The surface we are covering is mostly helical: a hydrophobic stretch bordered by a couple of arginines and running out to the end of the chain. It belongs to a GST C-terminal domain-containing protein from Pseudomonadota, and our binder is an 80-residue helical miniprotein. Every structure and binding effect here is computed, and nothing has been measured.

Here is the target: MVIPPINTIIVQTILLPPERQDETVLGQAQRLLAKSLAPVNEALEGKDYLIGDFSAADIMLGHSCFMSNRLGCVAEEMTNLKGYVQRITERPAFKTAIEMQ

And here is the starting binder: SYMKKFLKIVEKMDDKSEDAALLIIGLFDFVLKMGKSKSKKGKKEALKMYKELSEKLEEVENGKISSKKAALKVLKKFAN

Predicted starting complex, target first:
Amino acid sequence: MVIPPINTIIVQTILLPPERQDETVLGQAQRLLAKSLAPVNEALEGKDYLIGDFSAADIMLGHSCFMSNRLGCVAEEMTNLKGYVQRITERPAFKTAIEMQ
Amino acid sequence: SYMKKFLKIVEKMDDKSEDAALLIIGLFDFVLKMGKSKSKKGKKEALKMYKELSEKLEEVENGKISSKKAALKVLKKFAN
Repeated sequence: MVIPPINTIIVQTILLPPERQDETVLGQAQRLLAKSLAPVNEALEGKDYLIGDFSAADIMLGHSCFMSNRLGCVAEEMTNLKGYVQRITERPAFKTAIEMQ
Repeated sequence: SYMKKFLKIVEKMDDKSEDAALLIIGLFDFVLKMGKSKSKKGKKEALKMYKELSEKLEEVENGKISSKKAALKVLKKFAN
């Protein structure tokens, strides 16, 4: 599962210099991300990971949700999503990547 | 040196481990920290890494490359 608007937001807010940023592009991506996150939050209801156990299906979704949460794009009421991100970040492999920085 | 240490860890991982993909996700966090630099050079390097990471992660999702192989390619490219 892919949430493409998060990549646009990262590029527009962090990776491009201010003179190359486009507020219209950013605003469109923010609106699309908000619309995309609600169904993802519902799909995670009662599940630790997208299809139950951790699998390849959580690679792109985990990336998108982690980045969305880090940038403050996950609404407070999206508790399934917030729990999902916490479970991803608590896995030993993820901790290894972060702790070596 | 971070990339070289990370490369050594990934080289020891199981070829079929999905945990290598979590390491790739963690690398995005490193790229974001680099991109928060106000220098244009720092942001340009971070953007280059972000594009490469995103391309390899998409290849993993599409089944074109294993998570381990994707991580190795990115780390080898940026370890120097």

The binder's second helix lies across the middle of the site, around the target's H63, F66 and F94. Its first helix covers the target's M100, and its third reaches L15 and M60. We compare each mutant with the working design, the best one so far.

We begin with E18D and D19M, whose predicted effect on affinity is detrimental. In the second helix, D19 forms a salt bridge with the target's R91. Methionine cannot, and rests on the target's A93 and T96. D18 takes over the bridge but trades the target's S55 and A56 for F54, so keeping a charge pair is apparently not enough.

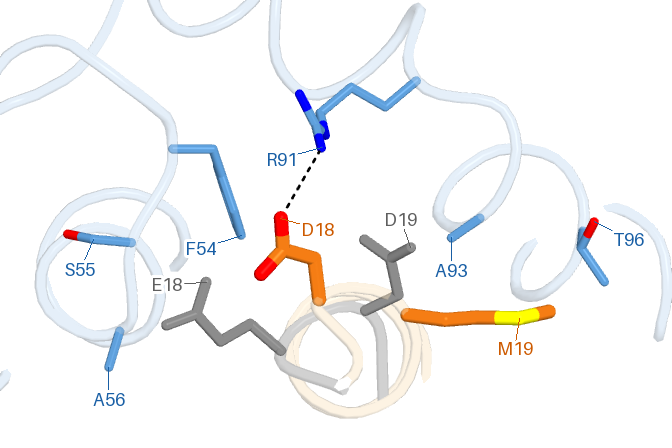
E18D and D19M near the target's F54, R91 and A93, with old side chains gray, new ones orange and target residues blue. The close-ups each come from a single predicted structure, whose polar contacts are dashed; the text counts only contacts that most of the models share.

Following G26Q, A46D and E61Y, the binder is expected to bind far less tightly. Originally, G26 makes a backbone hydrogen bond to the target's Q101, A46 grazes L15, and E61 lies against M60. The mutant cannot be placed reliably, so crowding at the glycine is only a guess.

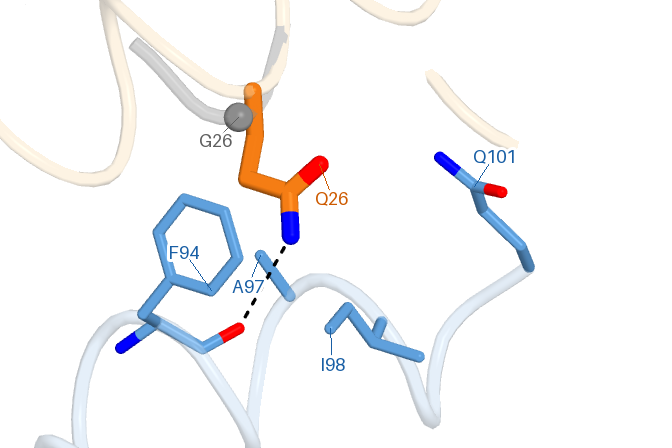
G26Q beside the target's F94, A97, I98 and Q101.

Now consider I25H, E61M and S67M: predicted binding worsens. I25 nestles among the target's H63, F66 and F94, and the more polar histidine loses F66. Both methionines keep their predecessors' contacts, which makes position 25 the likeliest cause.

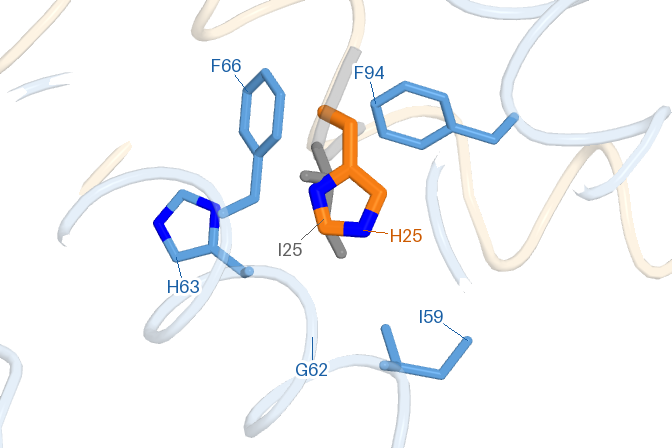
I25H with the target's H63, F66 and F94.

Checked computationally, Y2F with G26L looks like a downgrade. In the first helix, F2 keeps the target's Q101 but lets go of M100. L26 reaches the target's F94, A97 and I98, but the backbone bond to Q101 disappears. Added hydrophobic contact does not guarantee a better fit.

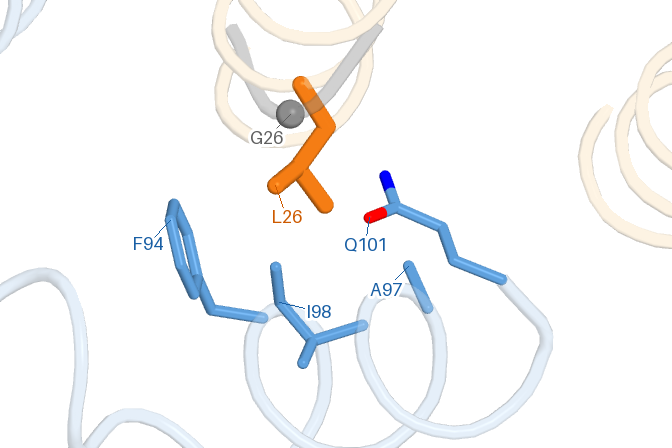
G26L among the target's F94, A97, I98 and Q101.

With F6M, K43N and L57N, the binder is predicted to associate about as readily as the working design. M6 loses the target's M100, N43 loses a hydrogen bond to the I14 backbone, and N57 withdraws from I59 and M60. The contacts don't explain why this costs so little.

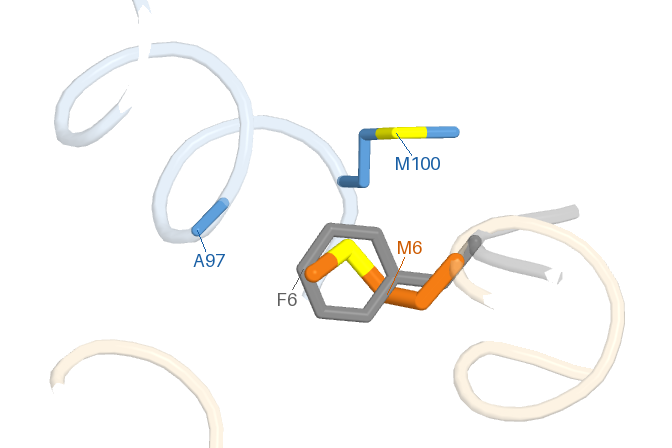
F6M next to the target's A97 and M100.

The computed outcome of I25V and A46I is a less stable complex. Valine shortens the side chain that meets the target's H63, F66 and F94, while isoleucine adds bulk near L15. With no dependable structure for this mutant, we cannot say which matters.

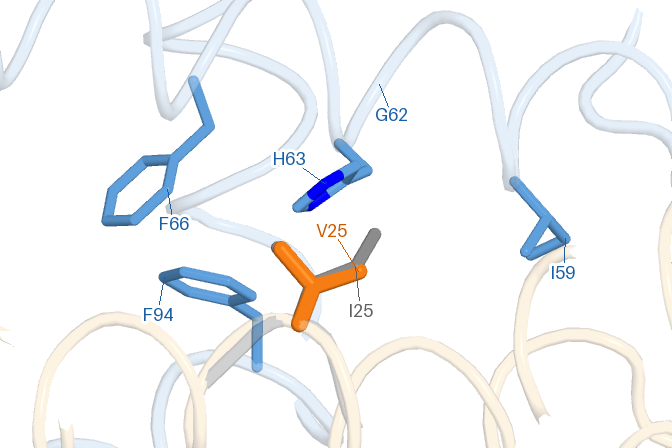
I25V facing the target's H63, F66 and F94.

For L32I alone, essentially no effect on affinity is expected. The second-helix isoleucine retains leucine's contacts with the target's I10, I14 and M67, though not R70. This hydrophobic patch seems to accept either shape, and we keep the leucine.

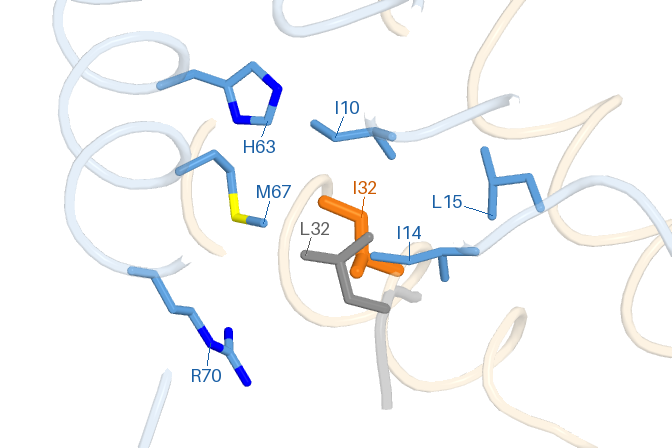
L32I against the target's I10, I14, M67 and R70.

After F28S and K43W, the binder should bind less tightly, according to the prediction. F28 rests its ring on the target's H63 and M67; serine hydrogen-bonds to H63 but covers much less surface. W43 gains the target's P17 and gives up the bond to the I14 backbone. Either could be responsible.

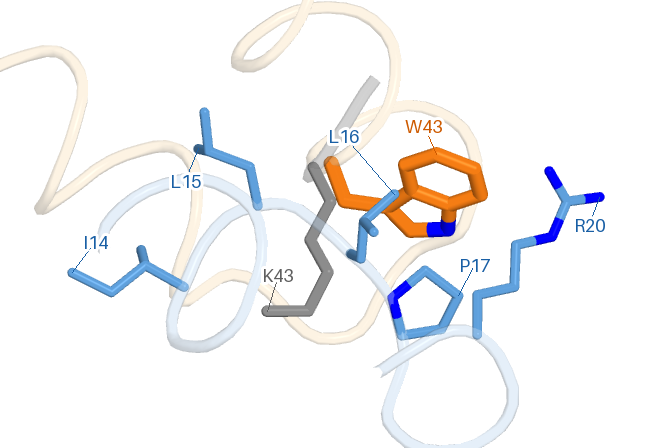
K43W near the target's I14, L15 and P17.

Next come F30Y, L32I and E61A, and modelled binding improves. Y30 loses steady contact with the target's Q101, I32 keeps all of leucine's partners, and A61 still meets M60. Since L32I was neutral alone, the other two are the likelier contributors; removing a charge beside a methionine may help. All three enter the working design.

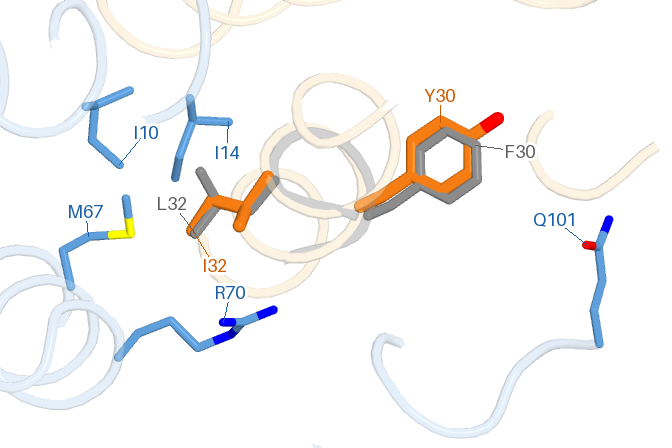
L32I and F30Y with the target's I10, I14, M67, R70 and Q101.

On calculation, F28S with A46M looks like a step down. Serine again substitutes a hydrogen bond for ring packing on the target's H63, and M46, like alanine, only skims L15. Both F28S mutants fare worse, suggesting the ring matters, although neither isolates it.

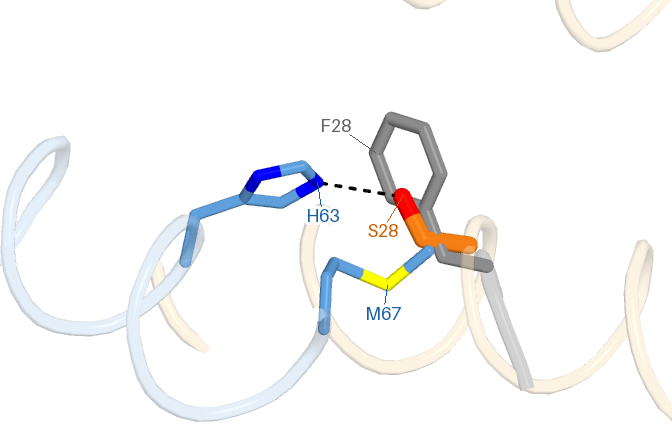
F28S beside the target's H63 and M67.

The V31A variant is predicted to associate less readily than the working design. V31, in the second helix, has no steady target contact, and alanine merely brushes L15. Yet the binder's I25 and D29 both lose the target's F66. Perhaps valine supports the helix that presents them.

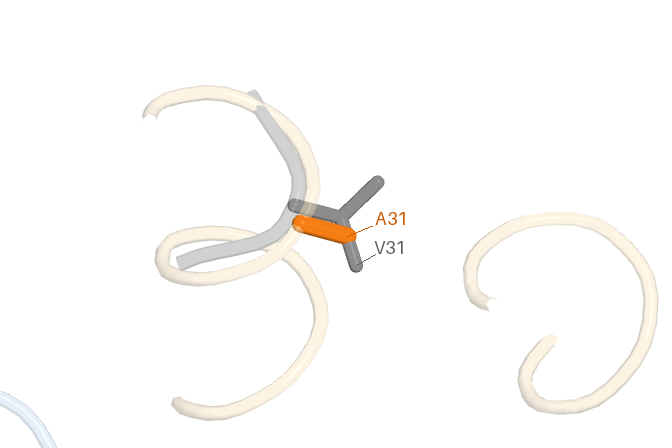
V31A, with no target residue close enough to draw.

L22I leaves the modelled complex about as stable as before. Both side chains touch the target's F54, R91, A93 and F94, while the salt bridge to R91 passes from the binder's D19 to E18. Either branched hydrophobe seems to serve, and leucine stays.

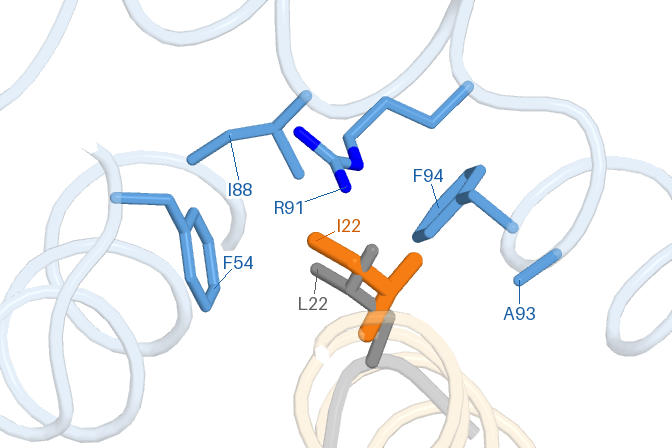
L22I among the target's F54, R91, A93 and F94.

The predicted effect of L47A on affinity is beneficial. In the third helix, alanine still reaches the target's L15. The binder's K43 gains the target's P17, while its K40 loses a salt bridge to the target's E19. A smaller side chain may let this helix settle more comfortably. We carry L47A forward.

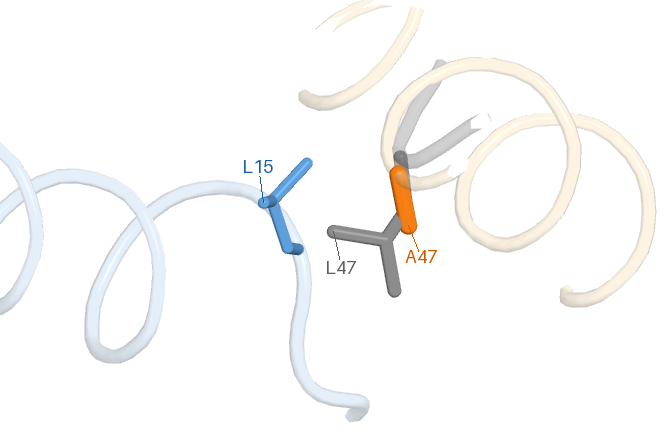
L47A against the target's L15.

With F6M and K51F, the binder is expected to bind more tightly. Position 6 shifts from the target's A97 to M100. K51 had no steady contact, whereas F51 lays a ring against the target's L15. That added hydrophobic cover is a plausible reason, especially as F6M appeared earlier in a neutral mutant, but it isn't isolated. Both join the working design.

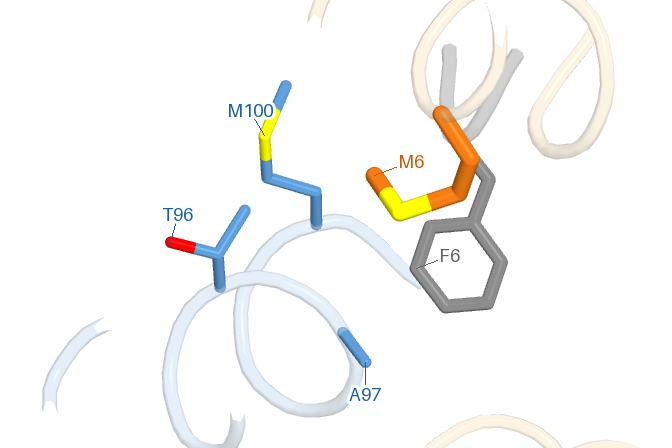
F6M near the target's T96, A97 and M100.

Turn to D19Y, G26R and Y30D: predicted binding worsens greatly. Y19 stays on the target's A93, R26 reaches I98 and hydrogen-bonds to Q101, and D30 largely leaves Q101. Meanwhile the binder's Y2 and K5 lose the target's M100. Arginine may be wedging the first helix away, though three mutations share this result.

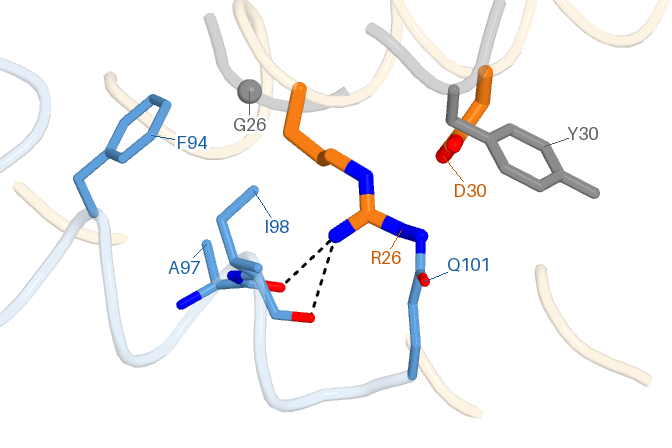
G26R and Y30D around the target's A97, I98 and Q101.

In the model, G42D looks like a wash. Neither glycine nor aspartate makes steady target contact from this third-helix position, which may be why the charge is tolerated. We keep the glycine.

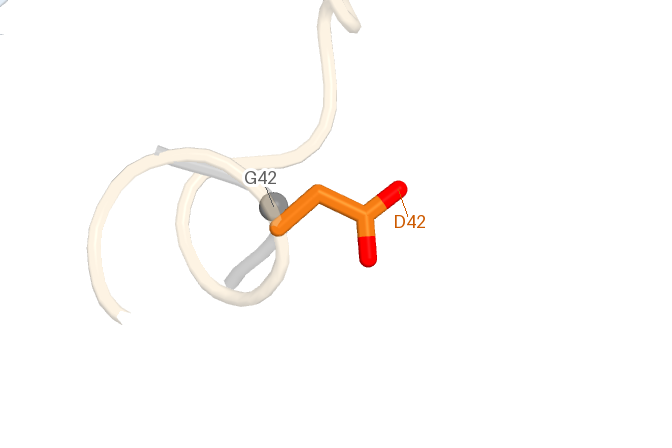
G42D, with no target residue near enough to show.

With L23V and S54N, predicted association is about the same as for the working design. V23, like leucine, only grazes the target's A93 and A97. N54 adds a hydrogen bond to the target's N7 where serine had no steady contact, but the binder's D29 loses its bond to Q101. These may offset each other, and neither mutation is kept.

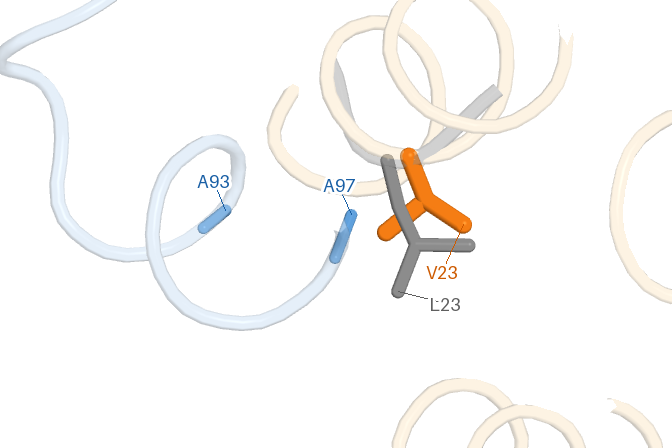
L23V beside the target's A93 and A97.

Our best design therefore carries F6M, F30Y, L32I, L47A, K51F and E61A. Its predicted binding is far better than the starting binder's, and its interface is modelled with confidence.

Here is its sequence: SYMKKMLKIVEKMDDKSEDAALLIIGLFDYVIKMGKSKSKKGKKEAAKMYFELSEKLEEVANGKISSKKAALKVLKKFAN

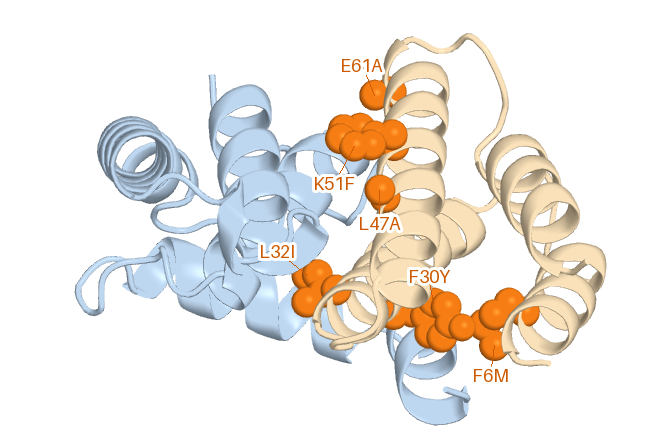
The final complex, with the target pale blue, the binder pale orange and the mutated side chains as orange spheres.

So what does this target want? The predictions favor a hydrophobic face on the binder's second helix: isoleucine at 25 against the target's H63, F66 and F94, phenylalanine at 28 over H63 and M67, and leucine or isoleucine at 22 and 32. Valine beats alanine at 31, despite having no steady contact. In the final model, the binder's D29 pairs with the target's R70, while its K33 and Y50 hydrogen-bond to the target's Q101 and N7, though none of these three was varied.

Around the target's L15, the predictions favor alanine at binder position 47 and, less certainly, phenylalanine at 51. Alanine at 61 appears to suit the target's M60, and the binder's Y2 and M6 cover M100.

They argue against enlarging the binder's G26 or A46, replacing I25, or exchanging F28 for serine. Every mutant with such a change fares worse, although each also carries other mutations. Above all, they favor a close fit, since an extra hydrogen bond or a bigger side chain often comes with no predicted gain.